# Redesigning an antibody against molt-inhibiting hormone

The target is molt-inhibiting hormone from *Cancer pagurus*: RVINDDCPNLIGNRDLYKKVEWICEDCSNIFRNTGMATLCRKNCFFNEDFLWCVYATERTEEMSQLRQWVGILGAGRE

The starting antibody Fv, numbered sequentially along each chain: VH: QVQLVQSGAEVKKPGASVKVSCKAFGYTSTDDIFHWVRQAPGQGLEWVGWIFFGDDITRYAQKFQGRVTMTRDTSISTAYMELSRLRSDDTAVYYCARTPLKRFSLFDSWGQGTMVTVSS VL: DIQMTQSPSSVSASVGDRVTIACQASQYVGNMLNWYQQRPGKAPQLLIYKASNLASGVPSRFSGSGSGTDFTLTINSLQPEDFATYYCQQFASSSQTFGGGTKLEIK

Structure prediction before any mutation:
Amino acid sequence: RVINDDCPNLIGNRDLYKKVEWICEDCSNIFRNTGMATLCRKNCFFNEDFLWCVYATERTEEMSQLRQWVGILGAGRE
Amino acid sequence: QVQLVQSGAEVKKPGASVKVSCKAFGYTSTDDIFHWVRQAPGQGLEWVGWIFFGDDITRYAQKFQGRVTMTRDTSISTAYMELSRLRSDDTAVYYCARTPLKRFSLFDSWGQGTMVTVSS
Amino acid sequence: DIQMTQSPSSVSASVGDRVTIACQASQYVGNMLNWYQQRPGKAPQLLIYKASNLASGVPSRFSGSGSGTDFTLTINSLQPEDFATYYCQQFASSSQTFGGGTKLEIK
């Protein structure tokens, strides 16, 4: 059983988590700021810094899919 | 090209609140970000915050935390900024500006500005 | 927040001159730096995005350069309509910041 205040639906969706989290890693590398990845992951990616990192990593064409994946990861029960 | 049209000038007393609207005409997307930027008379540009049109996600400049609220109504393509507990140094022109998701450029469309005057 | 330091704060120049405006970020911003032109009484307009790309309709006498923390806006062969204030702006962070502005006066 996973207790994760940021991503309650992580179990069974670790592949989605990795894909979404990659944006945060890429973002932190682009700006040479390791603290950026922590901000980007906050609240299971449902935050302003994640949105900005999607923008900064030039993945905005994938925004609809990324929002769907974030929604799956943040679902209260699974 | 998107045209942004803002609500009219406001005169307020200290302690009051003001709500400025910014309506978008033309192509808009729920993936657009709308910024609010203000400019006191004779001064430079100061970023107030932004709102993501899709999910109501916001980011505010630290100096406005607790006094500003940004909202939007996607059905009428309108963004709002409400600033509370007004003081005389909030007197400024308040601009809205859009960041189109697909163009990856910041502030490519600006509203005409809304003058907010706070007089004691 | 990322501070943006812009210099000079004002400059007076003649038509035909070459003018250079500098902008420095307090930390690394890559190429996530825009320039805006604001004519008196008007809203700002995007001039250059991502450090060096001219926005649509911007004359080629404008150019931007730089990366990381140090950026430059150059106006070659200044024209009367270039009388305006110029602002740099970083968008490397979700918390945006502008430079203090450079007022260009045409003499």

All structures and binding effects described here are computed predictions, not laboratory measurements.

## Trial 1: heavy K to H at position 102, light F to A at position 91

This pair of swaps probably ranks worse, so the starting design remains the baseline. In CDR-H3, heavy H102 trades a glancing contact with target E61 for a backbone hydrogen bond to T60. In CDR-L3, light A91 loses its ring but keeps the backbone bond to target W52. The cost may lie elsewhere, as heavy R59 loses its salt bridge to target D49.

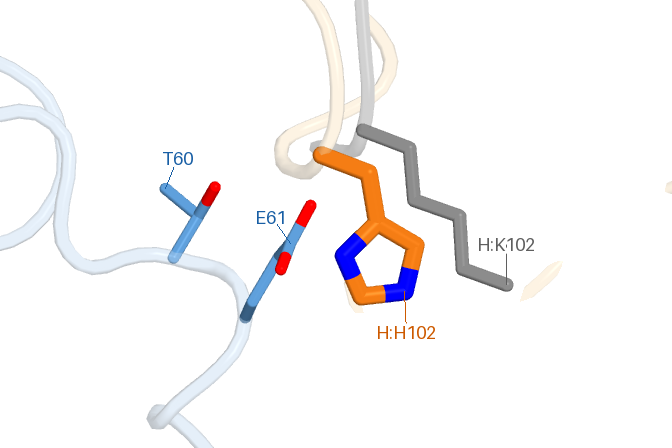
Heavy K to H at position 102 beside target T60 and E61, with the old side chain gray, the new one orange and target residues blue. Only one of the repeated predictions is pictured each time, with dashes for its possible hydrogen bonds; the discussion ignores those that don't recur across predictions.

## Trial 2: heavy F to Y at position 52, G to E at 54 and K to H at 102; light G to K at 30

Together these swaps are predicted to boost binding greatly, and all enter the baseline. In CDR-H2, heavy Y52 still rests against target L51, while its added hydroxyl suits a new hydrogen bond to R67.

Neither glycine had a steady contact, but heavy E54 now lies against target R67, and light K30 in CDR-L1 reaches target I30 and F31. Heavy H102 meets target T60. The broader contact plausibly helps, though no single swap can take the credit.

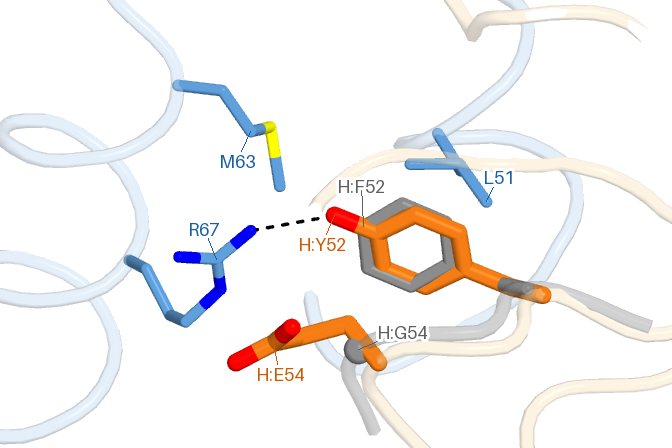
Heavy F to Y at position 52 and G to E at 54, with target L51, M63 and R67.

## Trial 3: light Y to W at position 28 and K to I at 50

Predicted binding is essentially unchanged, and the baseline stays. Light W28 covers target F31 and R32 just as tyrosine did, so the larger ring finds no new partner. In CDR-L2, light I50 gives up only a faint contact with target Y55.

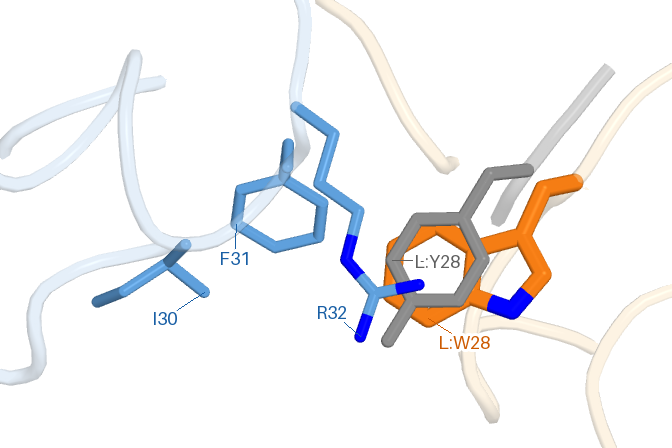
Light Y to W at position 28, with target I30, F31 and R32.

## Trial 4: heavy I to L at position 57, light S to N at position 93

The design ranks about level with the baseline and is set aside. Heavy L57, similar in size and greasiness to isoleucine, holds target F46 and N47 while exchanging E48 for L51. Light N93 preserves the backbone hydrogen bond to target W52, which evidently does not require serine.

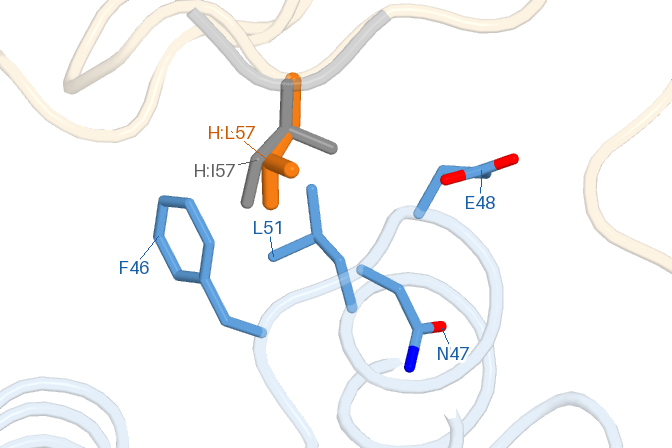
Heavy I to L at position 57, with target F46, N47, E48 and L51.

## Trial 5: heavy D to Y at position 31; light K to Y at 50, F to M at 91 and S to F at 93

This combination underperforms in silico and is dropped. Light Y50 gains a hydrogen bond to target Y55, light F93 reaches target M36, and light M91 keeps the old contacts with target W52 and Y55.

In CDR-H1, however, neutral heavy Y31 cannot make aspartate's salt bridge to target R67, and heavy Y52 loses its bond there too. That may be the cost, but heavy E54 and D55 gain salt bridges to the same arginine, so the contacts give no clean explanation.

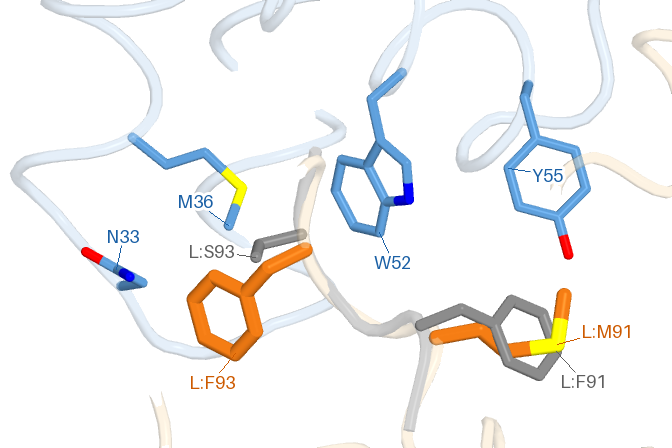
Light F to M at position 91 and S to F at 93, with target M36, W52 and Y55.

## Trial 6: heavy Y to I at position 52; light F to I at 91, A to V at 92 and S to H at 94

Predicted binding is sharply reduced, and the baseline stands. The swaps remove the hydroxyl-bearing side chains of heavy Y52 and light S94, which hydrogen bond to target R67 and D49 respectively. The new complex cannot be modelled reliably, so its contacts are unknown.

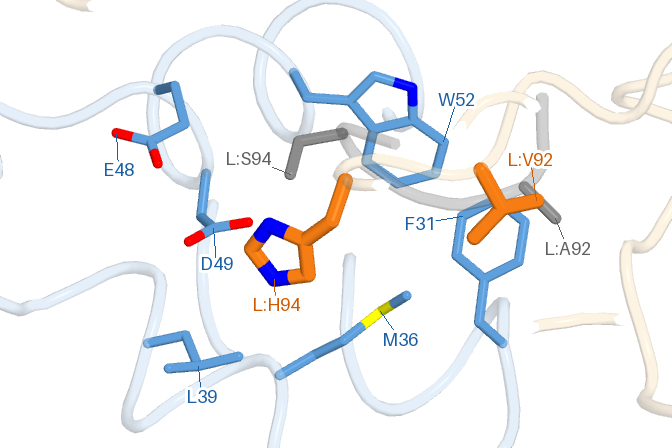
Light S to H at position 94 and A to V at 92, with target F31, E48, D49 and W52.

## Trial 7: heavy R to V at position 103 and L to F at 106

These CDR-H3 swaps leave predicted binding about the same and are not kept. Both positions only graze target Y55 before and after, which may be why removing a charge and adding a ring matter so little.

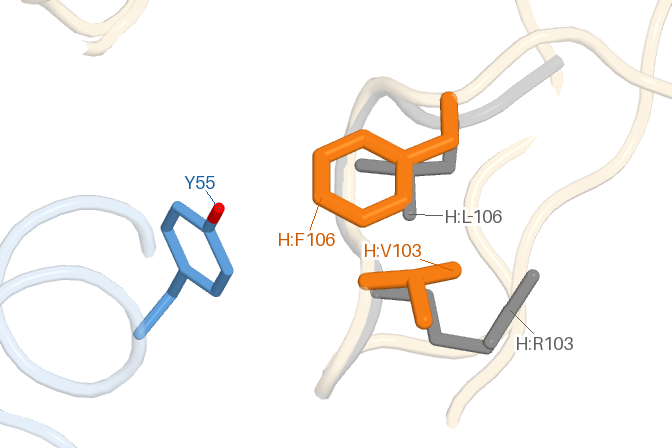
Heavy R to V at position 103 and L to F at 106, with target Y55.

## Trial 8: light S to W at positions 93 and 94

The double tryptophan ranks far worse and is discarded. In the baseline, light S93 bonds through the backbone to target W52, and light S94 nestles against target E48 and D49. Such large rings may not fit there, although there is no trustworthy modelled arrangement to confirm it.

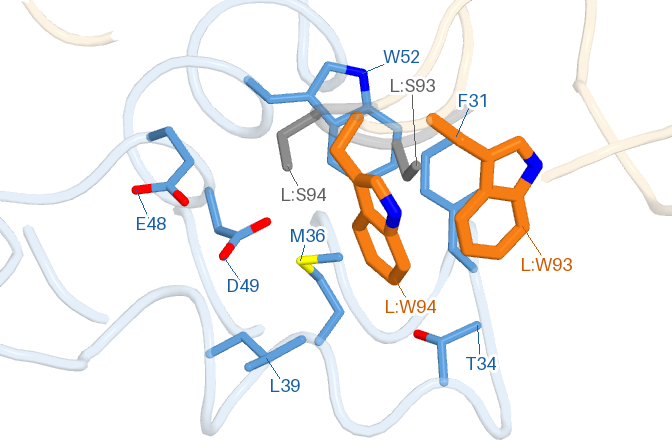
Light S to W at positions 93 and 94, with target M36, E48, D49 and W52.

## Trial 9: light S to H at position 93 and S to V at 94

These swaps are predicted to impair binding severely, so both serines stay. Light V94 touches target E48 and W52 but has no hydroxyl to bond with D49, and light H93 loses the backbone bond to target W52. Heavy R59 also shifts its salt bridge from target D49 to E48 and comes near the like-charged K42. Disrupted polar contacts are a likely cause.

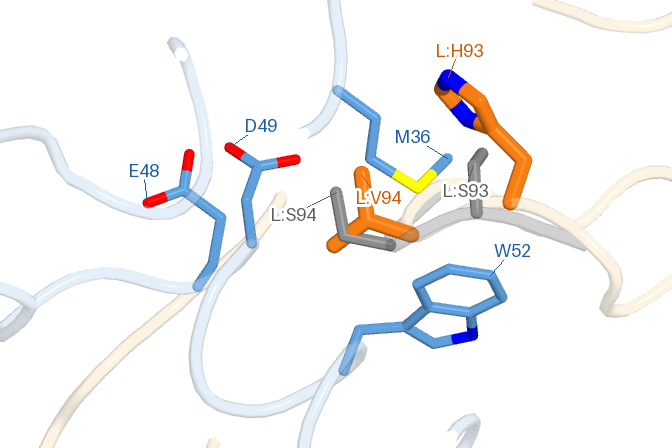
Light S to V at position 94 and S to H at 93, with target E48, D49 and W52.

## Trial 10: heavy L to N at position 101, light M to F at position 32

The pair underperforms badly in silico and is not carried forward. Heavy L101 sits against target L51, T60 and M63, a largely nonpolar patch, whereas polar asparagine merely skims Y55 and T60. Light F32 keeps target F31 and trades Y55 for I30 and A56. Losing the leucine's packing is a plausible cause, but the swaps are not tested separately.

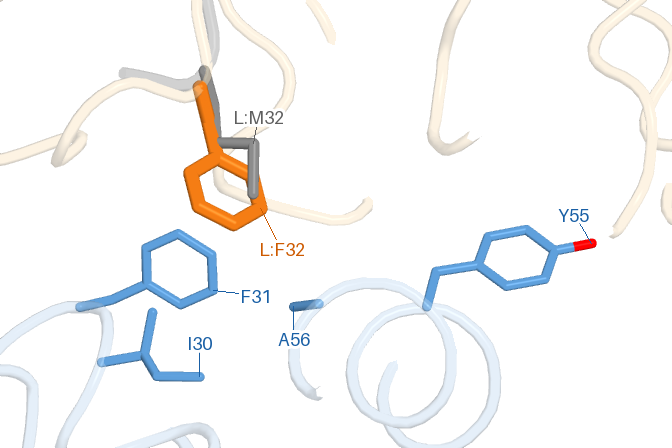
Light M to F at position 32, with target I30, F31, Y55 and A56.

## Trial 11: heavy H to S at position 102, light S to N at position 93

Predicted binding holds roughly steady, and the baseline is retained. Heavy S102 contacts target T60 as histidine did, suggesting that the ring is dispensable. Light N93 again maintains the backbone bond to target W52.

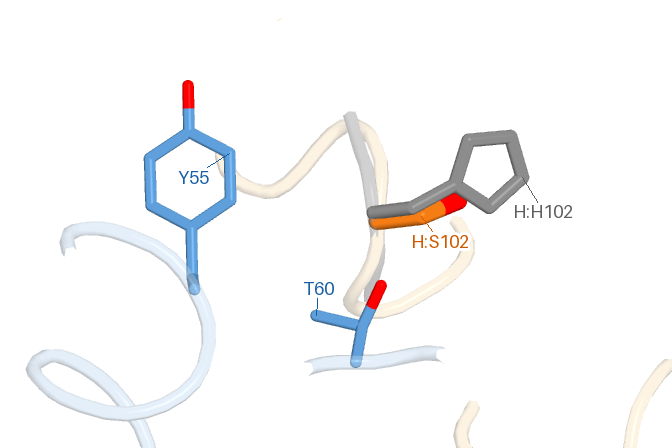
Heavy H to S at position 102, with target Y55 and T60.

## Trial 12: heavy T to S at position 99, light M to E at position 32

This design outperforms the baseline in silico and replaces it. Light E32 keeps methionine's contacts with target F31 and Y55 and adds a hydrogen bond to Y55. Glutamate suits a tyrosine neighbor, offering a carbon stem for packing and a tip that accepts hydrogen bonds. Heavy position 99, in CDR-H3, has no stable target contact either way, though an indirect contribution is possible.

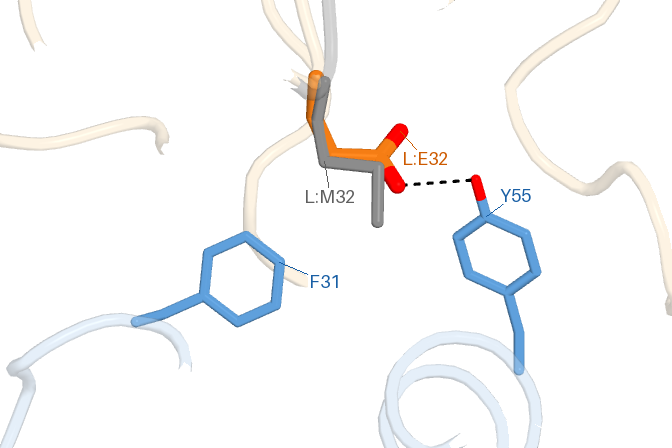
Light M to E at position 32, with target F31 and Y55.

## Trial 13: heavy W to R at position 50 and D to L at 55

These CDR-H2 swaps are predicted to diminish binding greatly and are dropped. Heavy R50 forms a salt bridge with target E48 but gives up tryptophan's broad packing against E48 and L51. Heavy L55 loses aspartate's contact with target F46 and its salt bridge to R67, and heavy D31 and Y52 lose their bonds to that arginine as well. The new charge pair apparently cannot cover these losses.

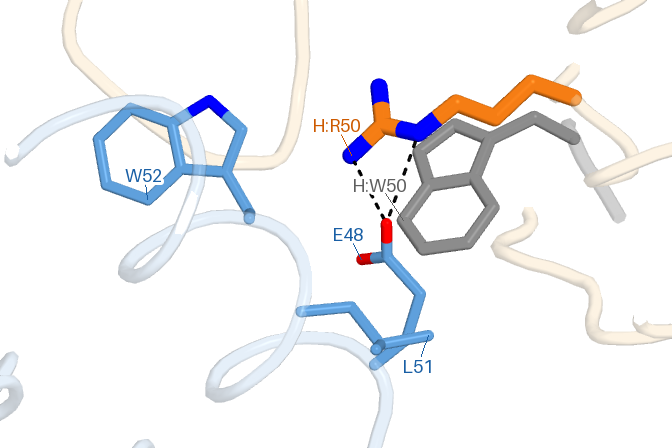
Heavy W to R at position 50, with target E48, L51 and W52.

## Trial 14: heavy Y to L at position 52; light F to L at 91, S to V at 93 and S to Y at 94

The result ranks far worse, leaving the baseline in place. Light Y94 lies against target L39, abandoning serine's contacts with E48, D49 and W52. Light V93 loses its backbone bond to target W52, though light L91 gains one. Heavy L52 retains target L51 but not the bond to R67. Replacing light S94 is the common thread with trials 6, 8 and 9, which makes it a leading suspect.

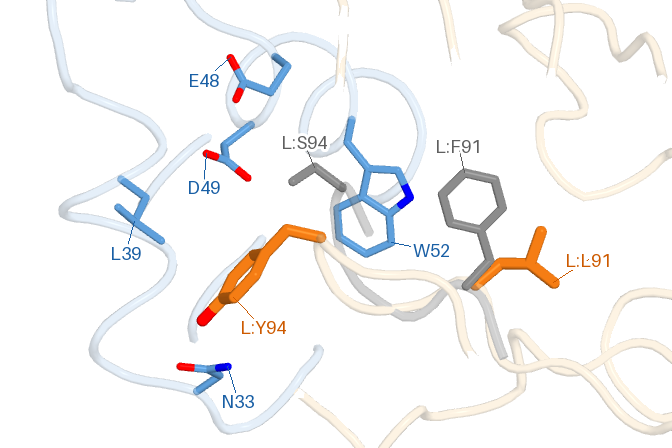
Light S to Y at position 94 and F to L at 91, with target L39, E48, D49 and W52.

## Trial 15: heavy Y to W at position 52 and F to M at 53

There is little change in predicted binding, and neither swap is adopted. Heavy W52 spans target L51 and M63 but gives up the hydrogen bond to R67. That arginine loses its salt bridge with heavy D31 and gains one with heavy E54, so gains and losses may cancel. Heavy position 53 makes no lasting contact in either form.

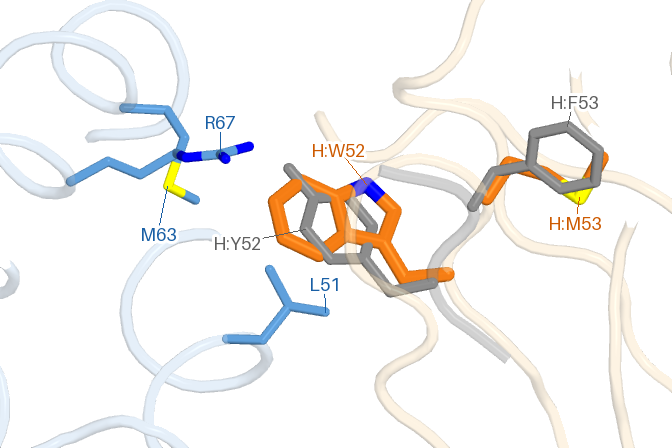
Heavy Y to W at position 52 and F to M at 53, with target L51, M63 and R67.

## Trial 16: heavy I to H at position 57, T to A at 58, H to D at 102 and F to I at 104

Predicted binding is reduced, so the baseline stays. Heavy positions 57, 58 and 102 keep their target partners. Heavy I104, however, reaches only target Y55, where phenylalanine's ring also covered L51 and W52, and heavy L101 slips off target M63. Thinner hydrophobic packing may explain the decline.

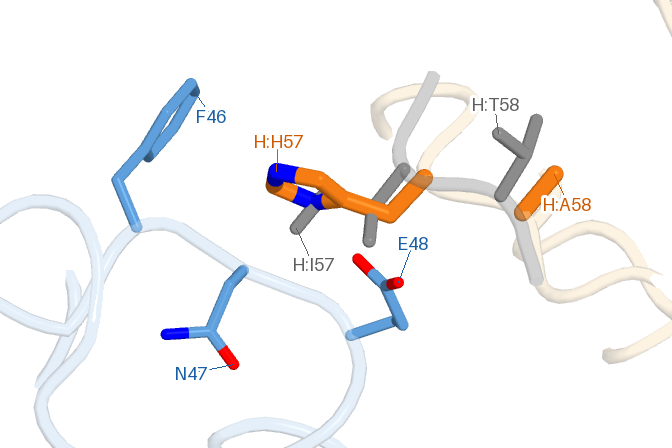
Heavy I to H at position 57 and T to A at 58, with target F46, N47 and E48.

## Trial 17: heavy R to K at position 103, light A to G at position 92

This pair is predicted to improve binding slightly and joins the baseline. Heavy K103, like arginine, only brushes target Y55. Light G92 has less contact with target F31 than alanine did, while neighboring light F91 regains packing against target Y55. Glycine's flexibility might let the loop settle, but the contacts do not establish that.

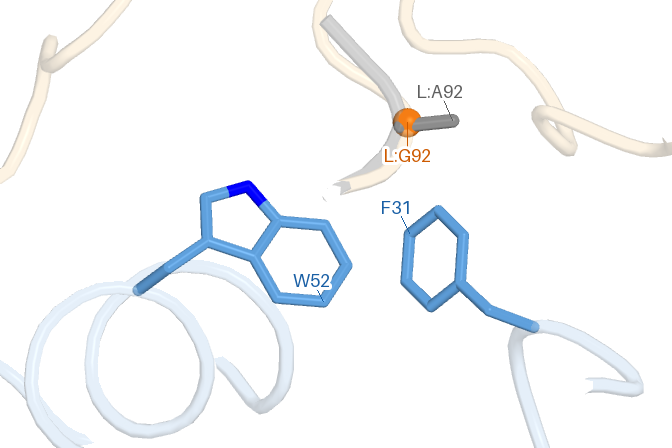
Light A to G at position 92, with target F31 and W52.

## Trial 18: light K to I at position 30 and E to W at 32

The more hydrophobic CDR-L1 ranks worse and is not kept. Light I30 preserves the contacts with target I30 and F31. Light W32 extends onto target W52 and A56 but loses the hydrogen bond to Y55. Light F91 also loses packing against target W52, and light S94 against target E48 and D49, suggesting that the added bulk disturbs CDR-L3.

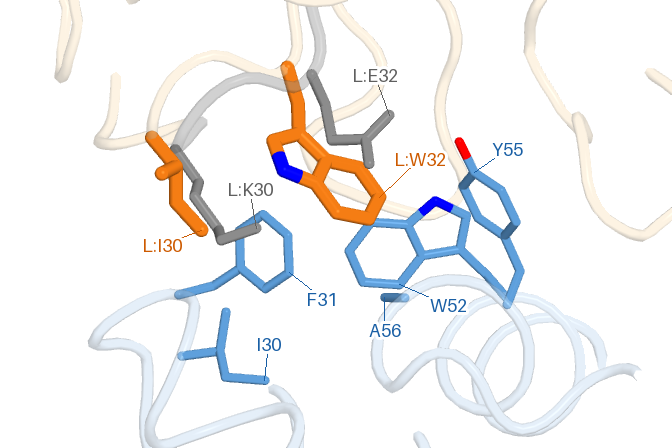
Light E to W at position 32 and K to I at 30, with target I30, F31, W52, Y55 and A56.

## Trial 19: heavy I to L at position 33, Y to D at 52 and K to M at 103; light S to V at 93

The design performs on a par with the baseline in silico and does not replace it. Heavy D52 still touches target L51 and engages R67 through a salt bridge, a reasonable substitute for tyrosine's hydrogen bond. Heavy L33 and M103 remain marginal contacts. Light V93 keeps the backbone bond to target W52, this time with light S94 intact beside it.

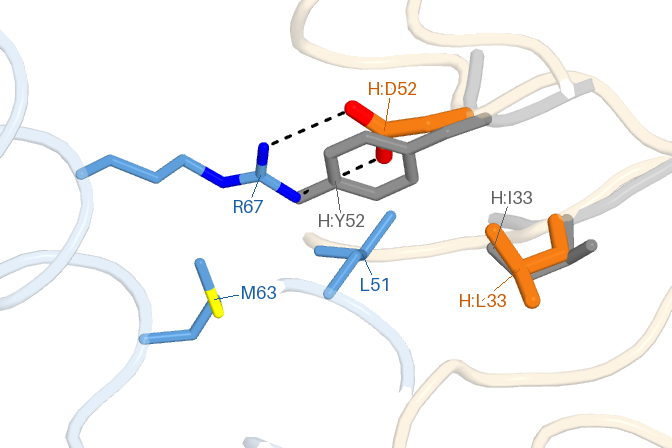
Heavy Y to D at position 52 and I to L at 33, with target L51, M63 and R67.

## The final design

The overall best comes from trial 17: VH: QVQLVQSGAEVKKPGASVKVSCKAFGYTSTDDIFHWVRQAPGQGLEWVGWIYFEDDITRYAQKFQGRVTMTRDTSISTAYMELSRLRSDDTAVYYCARSPLHKFSLFDSWGQGTMVTVSS VL: DIQMTQSPSSVSASVGDRVTIACQASQYVKNELNWYQQRPGKAPQLLIYKASNLASGVPSRFSGSGSGTDFTLTINSLQPEDFATYYCQQFGSSSQTFGGGTKLEIK

It ranks far better than the start, with a confidently predicted interface. Its heavy chain carries F to Y at position 52, G to E at 54, T to S at 99, K to H at 102 and R to K at 103. Its light chain carries G to K at position 30, M to E at 32 and A to G at 92.

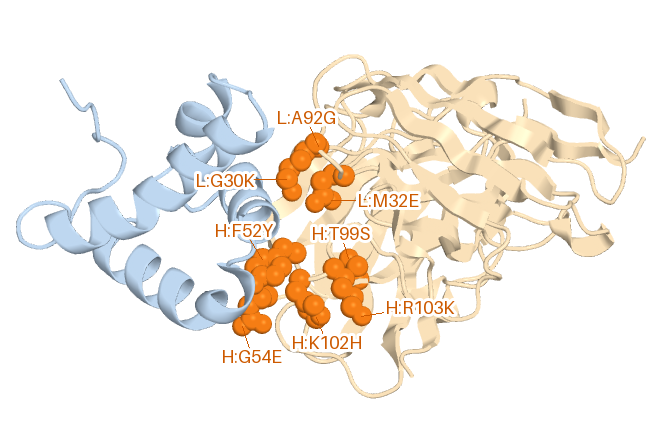
The whole final complex, with the target pale blue, the binder pale orange and side chains that differ from the start as orange spheres.

## What this target wants from a binder

Because the swaps come in groups, preferences at single positions are inferences. Around target R67, the predictions favor acidic or hydrogen-bonding partners: heavy D31, Y52, E54 and D55. Heavy position 52 also appears to accept aspartate or tryptophan.

Across target L51, Y55 and M63, they favor substantial hydrophobic side chains at heavy W50, L101 and F104, with isoleucine or leucine at heavy 57 against target F46. Near target F31, they favor an aromatic at light 28, a side chain with reach at light 30, and glutamate at light 32 to bond with target Y55.

The most consistent predicted preference is for small, polar serine at light 94, bonded to target D49, alongside backbone bonds from light 91 and 93 to target W52. Light 93 tolerates asparagine or valine, and heavy 102 and 103 allow some variety.

The changes to avoid, going by the predictions, are bulky or nonpolar residues at light 94, large rings at light 32, loss of the acids at heavy 31 and 55, and smaller or more polar replacements at heavy 50, 101 and 104.